Target, an acyl-CoA thioesterase from an Ignavibacteriota bacterium: MDIEKFSQQITEEVKFHEVDMLGVCNNAVYLSYFEDARLKYLQNLSKKYKFKEFLQNESFVIIARNEIDYLNSSHLDDLLTVYTRIPKVSKSSFIFEHLVYRESDKTEIAKGSGVLVHINRNTKQSMLLPGEFHKAILDFEK

Starting nanobody (VHH), numbered sequentially along the chain: QVQLQESGGGLVQPGGSLRLSCAASGTTLSSFATGWYRQAPGKERELVASIRRSGRTTYAESVEGRFTISRDNVKNTLYLQMNSLKPEDTAMYYCRDFKTNSWGQGTQVTVSS

All structures and binding effects here are computed rather than measured, and may be mistaken.

## Variant 1: R96Y+F98S

The starting nanobody is the first reference. In its CDR3, R96 forms a salt bridge with target E103, while F98 rests against target T11 and L79 and makes a backbone hydrogen bond to T11. Compared with the reference, R96Y+F98S produces far looser predicted binding. No reliable pose emerges. Losing the charge pair, the aromatic ring or both could be responsible.

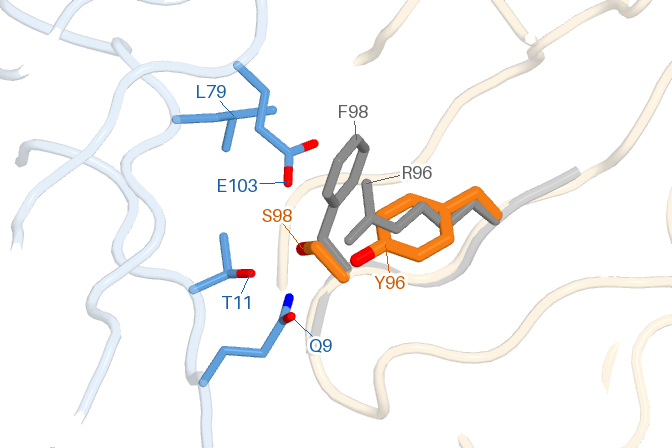
R96Y+F98S overlaid on the reference pose near target Q9, T11, L79 and E103, with old side chains gray, new ones orange and target residues blue. Throughout, dashed lines are the polar contacts of just the one model drawn; the description keeps to bonds found in a majority of the models.

## Variant 2: S54G+R56Y+F98W

In CDR2, S54 grazes target E13 and D77, and R56 forms a salt bridge with D77. Binder F98 covers target T11 and L79. With S54G+R56Y+F98W in place, the binder is predicted to underperform the reference badly. Its placement is uncertain. Tryptophan may be too bulky, but its effect cannot be separated from the CDR2 mutations.

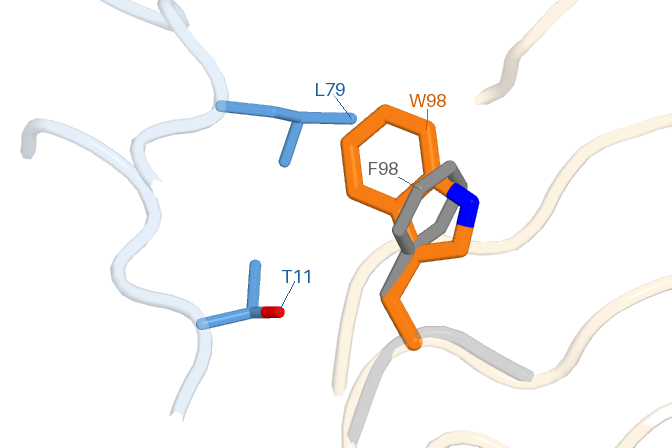
F98W overlaid on the reference pose beside target T11 and L79.

## Variant 3: R52W+F98R

CDR2 residue R52 lies against target E13, D77 and L79 and hydrogen-bonds to the D77 backbone. Binder F98 shares the L79 contact. The R52W+F98R variant is expected to associate much less readily than the reference. There is no dependable structure, though placing a charge against leucine while removing a hydrogen-bonding arginine is plausibly costly.

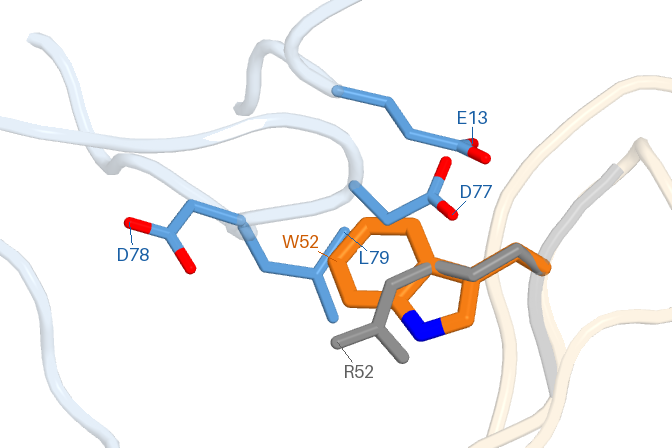
R52W overlaid on the reference pose among target E13, D77, D78 and L79.

## Variant 4: F32N+R56V

CDR1 residue F32 lies along the target strand at T11, E12 and E13, and binder R56 pairs with target D77. According to the model, F32N+R56V likely diminishes binding greatly. The pose is unresolved. Both replacements are smaller, so they may leave the strand and D77 poorly covered.

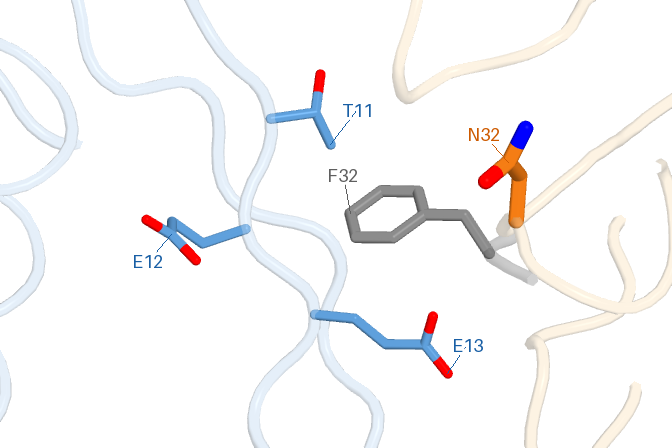
F32N overlaid on the reference pose along target T11, E12 and E13.

## Variant 5: R56Y+N101H

Binder R56 pairs with target D77, while N101 in CDR3 only brushes target Q9. R56Y+N101H gives much looser computed binding than the reference. The new contacts cannot be trusted. Tyrosine offers no positive charge to the aspartate, but the histidine may also contribute.

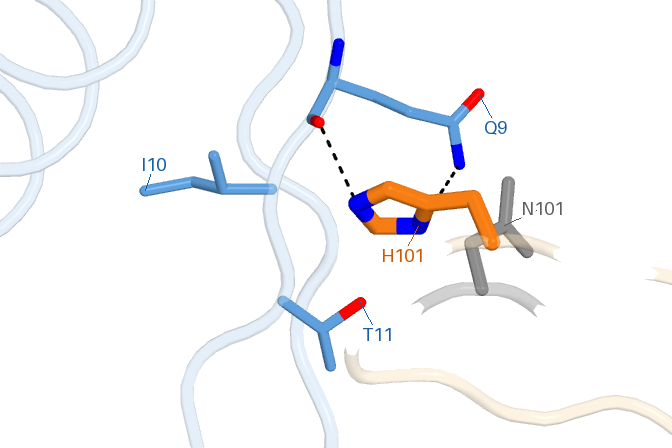
N101H beside target Q9, I10 and T11.

## Variant 6: S50M+R56S

CDR2 residue S50 scarcely reaches target L79, and binder R56 leans on target D77. Carrying S50M+R56S, the binder falls short of the reference in the prediction. No convincing pose is found. Methionine could suit a leucine neighbor, but any benefit may be outweighed by shortening position 56.

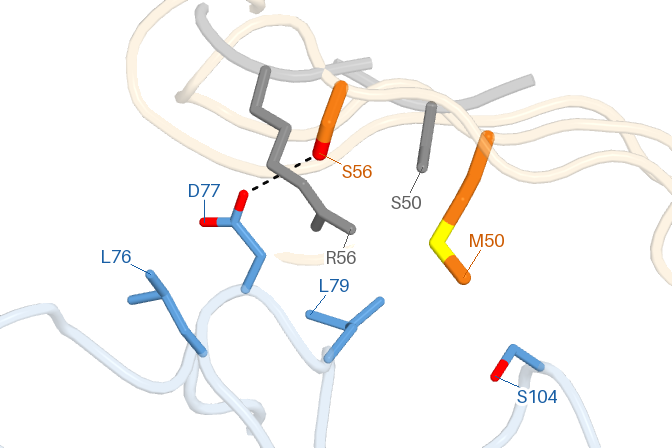
S50M+R56S with target L76, D77, L79 and S104.

## Variant 7: F98I+N101G

Both mutations fall in CDR3, where F98 contacts target T11 and L79 and N101 skims target Q9. The F98I+N101G variant is modelled as associating far less readily than the reference. Its geometry is uncertain. Branched isoleucine may fit poorly in place of a flat ring, and glycine may loosen the loop.

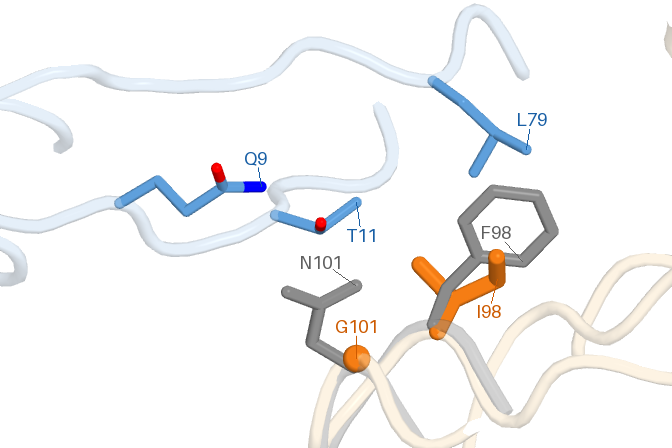
F98I+N101G overlaid on the reference pose near target Q9, T11 and L79.

## Variant 8: F32L+R56K

Binder F32 spans target T11 to E13, and binder R56 bridges to target D77. The model suggests that F32L+R56K sharply weakens binding. No pose is well supported, although hydrophobicity and charge are both conserved. Shape may therefore matter, perhaps that of the ring at 32, but neither mutation is tested alone.

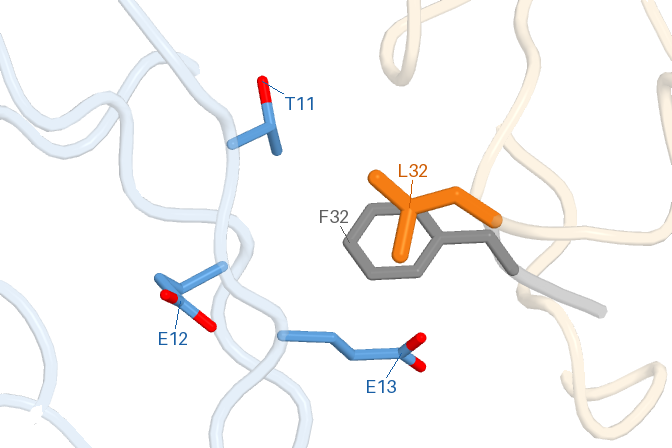
F32L against target T11, E12 and E13.

## Variant 9: R56K+F98L+N101D

Binder R56 meets target D77, binder F98 meets target T11 and L79, and binder N101 sits near target Q9. Relative to the reference, R56K+F98L+N101D yields looser predicted binding. The complex is poorly defined. Possible causes include the lost ring and an added negative charge facing an already acidic surface.

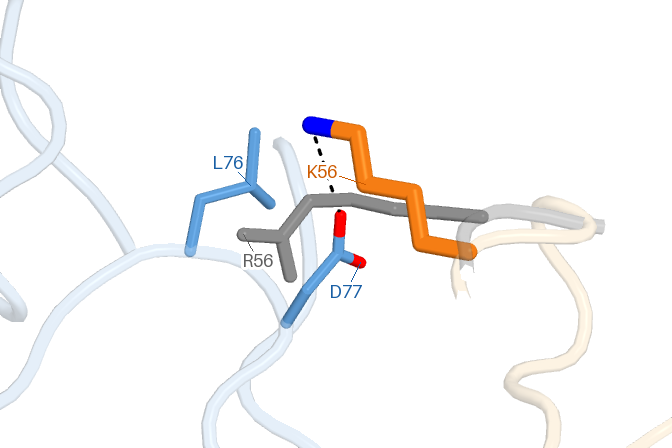
R56K beside target L76 and D77.

## Variant 10: R53Y+R56K

CDR2 residue R53 makes a backbone hydrogen bond to target E13 but sits close to the like-charged target K15. Binder R56 pairs with target D77. With R53Y+R56K in place, the binder is predicted to outperform the reference, and this variant becomes the new reference.

Binder Y53 keeps the backbone bond, and K56 touches target D77 without a salt bridge. Binder S54 gains a hydrogen bond to D77, while binder R96 loses its bridge to target E103. Relief of repulsion from K15 is a plausible explanation, though the lysine at 56 may also contribute.

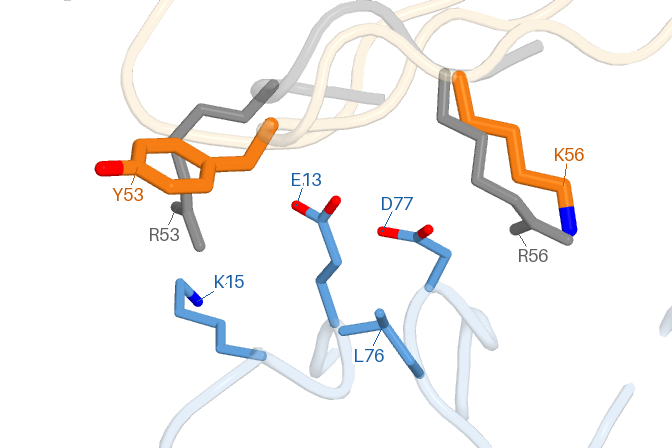
R53Y+R56K with target E13, K15, L76 and D77.

## Variant 11: A33S+R52L

CDR1 residue A33 bonds through its backbone to target E13 and touches target L79. Binder R52 contacts both and hydrogen-bonds to the backbone of target D77. The A33S+R52L variant is expected to associate far less readily than the reference. No credible pose results. A hydroxyl beside L79 may be unfavorable, and nothing obvious compensates for the arginine's lost bond.

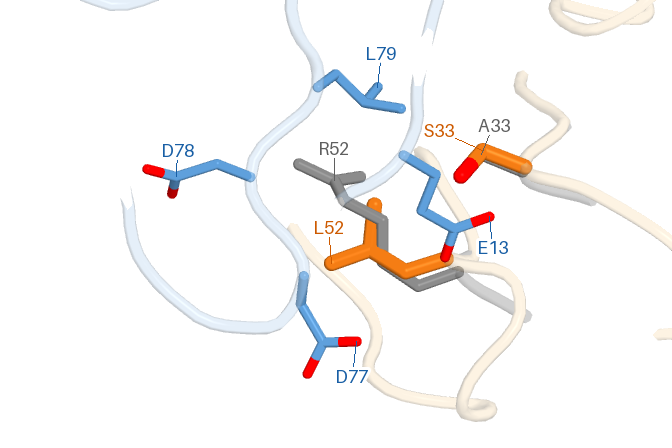
A33S+R52L overlaid on the reference pose near target E13, D77, D78 and L79.

## Variant 12: S54G+K56E

Binder S54 hydrogen-bonds to target D77, and binder K56 rests against the same residue. By the model's account, S54G+K56E likely reduces binding severely. The placement is unreliable, but the chemistry suggests a reason: glycine removes the bonding hydroxyl, and glutamate brings a repelling charge toward the aspartate.

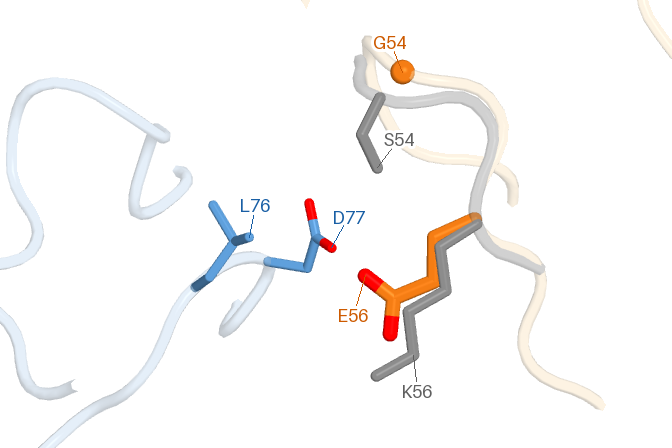
S54G+K56E overlaid on the reference pose beside target L76 and D77.

## Variant 13: A33Y+R52Y

Binder A33 and R52 both engage target E13 and L79, and R52 also bonds to target D77. A33Y+R52Y produces looser modelled binding than the reference.

Binder Y33 retains the backbone bond and lies against E13 and L79, but binder Y52 only touches D77. Elsewhere in the binder, S54 loses its bond to D77, K56 loses its contact there, and F98 no longer rests on target T11. Two large rings may hold their neighbors away from the target.

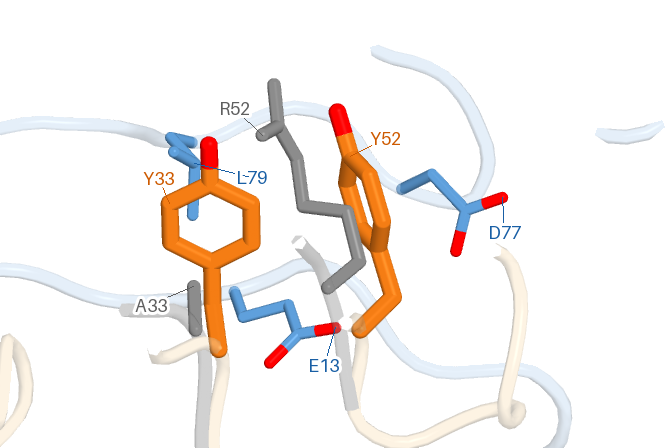
A33Y+R52Y with target E13, D77 and L79.

## Variant 14: A33S+R52L+Y53R

Binder A33 and Y53 make backbone hydrogen bonds to target E13, and binder R52 reaches across target E13, D77 and L79. With A33S+R52L+Y53R, the binder trails the reference by a wide margin in the prediction. The pose is undetermined. Restoring R53 does not rescue the pair from variant 11 and may revive the repulsion from target K15.

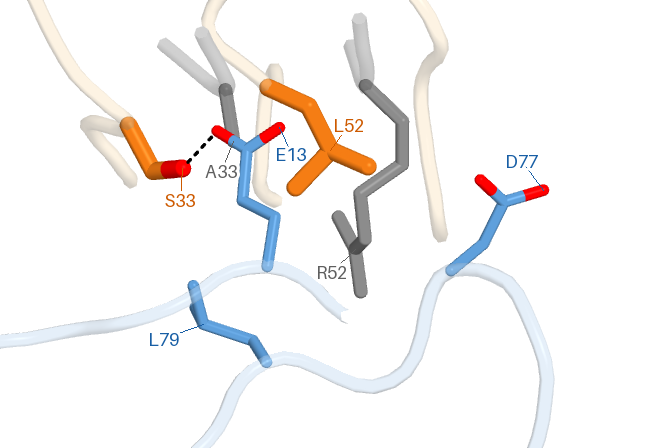
A33S+R52L near target E13, D77 and L79.

## Variant 15: F32Y+S54R

Binder F32 covers target T11 to E13, and binder S54 bonds to target D77. The F32Y+S54R variant is predicted to associate much less readily than the reference. No trustworthy contacts explain this. The extra hydroxyl may be hard to accommodate, or arginine may be too long for the serine's space.

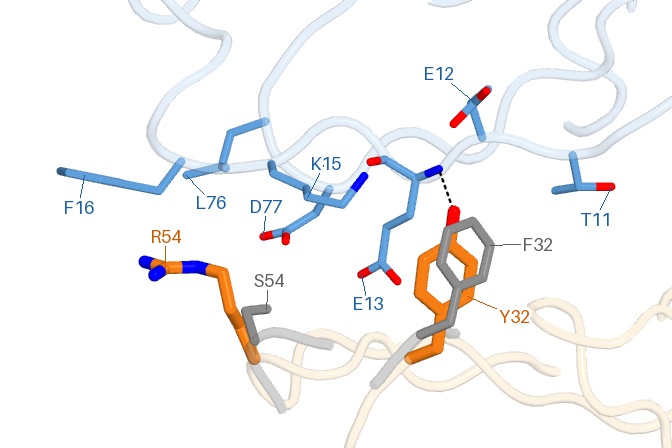
F32Y+S54R with target T11, E12, E13, K15, F16, L76 and D77.

## Variant 16: S50F+R52L+T58K

In CDR2, S50 and T58 have no stable target contact, while R52 touches target E13, D77 and L79 and bonds to the D77 backbone. The model indicates that S50F+R52L+T58K likely enhances binding, and all three mutations join the reference.

Binder F50 now covers L79, L52 lies against E13 and D77, and K58 just grazes D77. Binder A33 gains contact with E13, and framework residues Y37 and L47 respectively hydrogen-bond to target E103 and touch target S104. The bond from binder S54 to D77 disappears. F50 may take over the L79 contact that R52 supplied, which would help explain why R52L is tolerated here. However, variants 11 and 14 also carry A33S, so the comparison isolates no single cause.

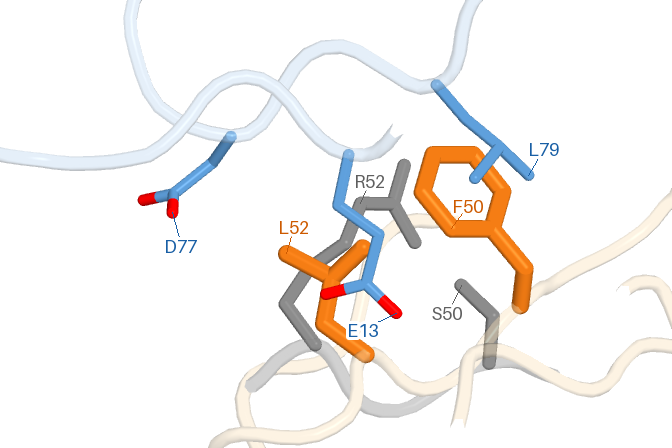
S50F+R52L against target E13, D77 and L79.

## Variant 17: Y53H+R96V

Binder Y53 holds target E13 through a backbone hydrogen bond, and in the current reference binder R96 again forms a salt bridge with target E103. Compared with that reference, Y53H+R96V produces tighter predicted binding, and both mutations are kept.

Binder H53 preserves the backbone bond, adds a further hydrogen bond to E13 and nestles against it. V96 makes no lasting target contact, and binder Y37 loses its bond to E103. Meanwhile, framework E44 gains a salt bridge with target K106, and binder N101 bonds to target Q9. The compact, polar histidine ring may suit the glutamate, and the smaller valine may let the binder settle differently. Their shares cannot be separated.

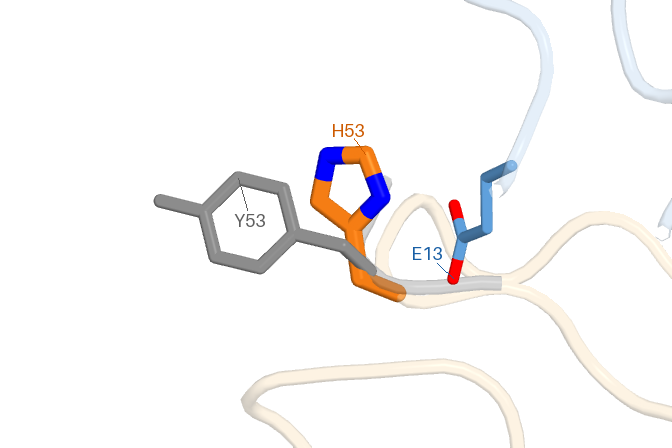
Y53H beside target E13.

## The resulting design

The overall best is variant 17: QVQLQESGGGLVQPGGSLRLSCAASGTTLSSFATGWYRQAPGKERELVAFILHSGKTKYAESVEGRFTISRDNVKNTLYLQMNSLKPEDTAMYYCVDFKTNSWGQGTQVTVSS

It carries S50F+R52L+R53H+R56K+T58K+R96V and is predicted to bind far better than the starting nanobody, with a confidently modelled interface.

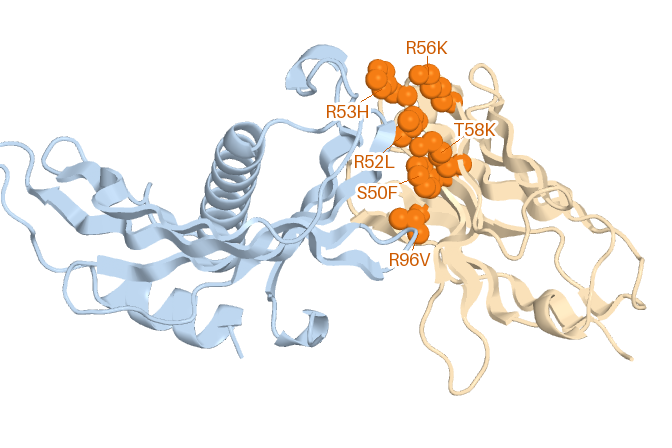
The whole final complex, with the target pale blue, the binder pale orange and side chains that differ from the start as orange spheres.

The predictions favor a binder that covers the target's strands with nonpolar side chains and offers polar partners to their acidic residues. Binder F32 lies along target T11 to E13, binder F98 spans target T11 and L79, and binder A33 and F50 also meet L79. Every variant that replaces F32, A33 or F98 fares worse, although always alongside other mutations.

Around target E13 and D77, the favored CDR2 has leucine at 52, accompanied by F50, a compact hydrogen-bonding histidine at 53, and a positive side chain at 56, where lysine forms a salt bridge with D77 in the final model. At the edges, binder E44 pairs with target K106, binder L47 rests on target E103 and S104, and binder N101 bonds to target Q9. A salt bridge from binder position 96 appears dispensable.

The predictions argue against positive charge near target K15, an acidic or uncharged residue at binder 56, large rings at binder 33 and 52 together, and giving up the phenylalanines at binder 32 and 98.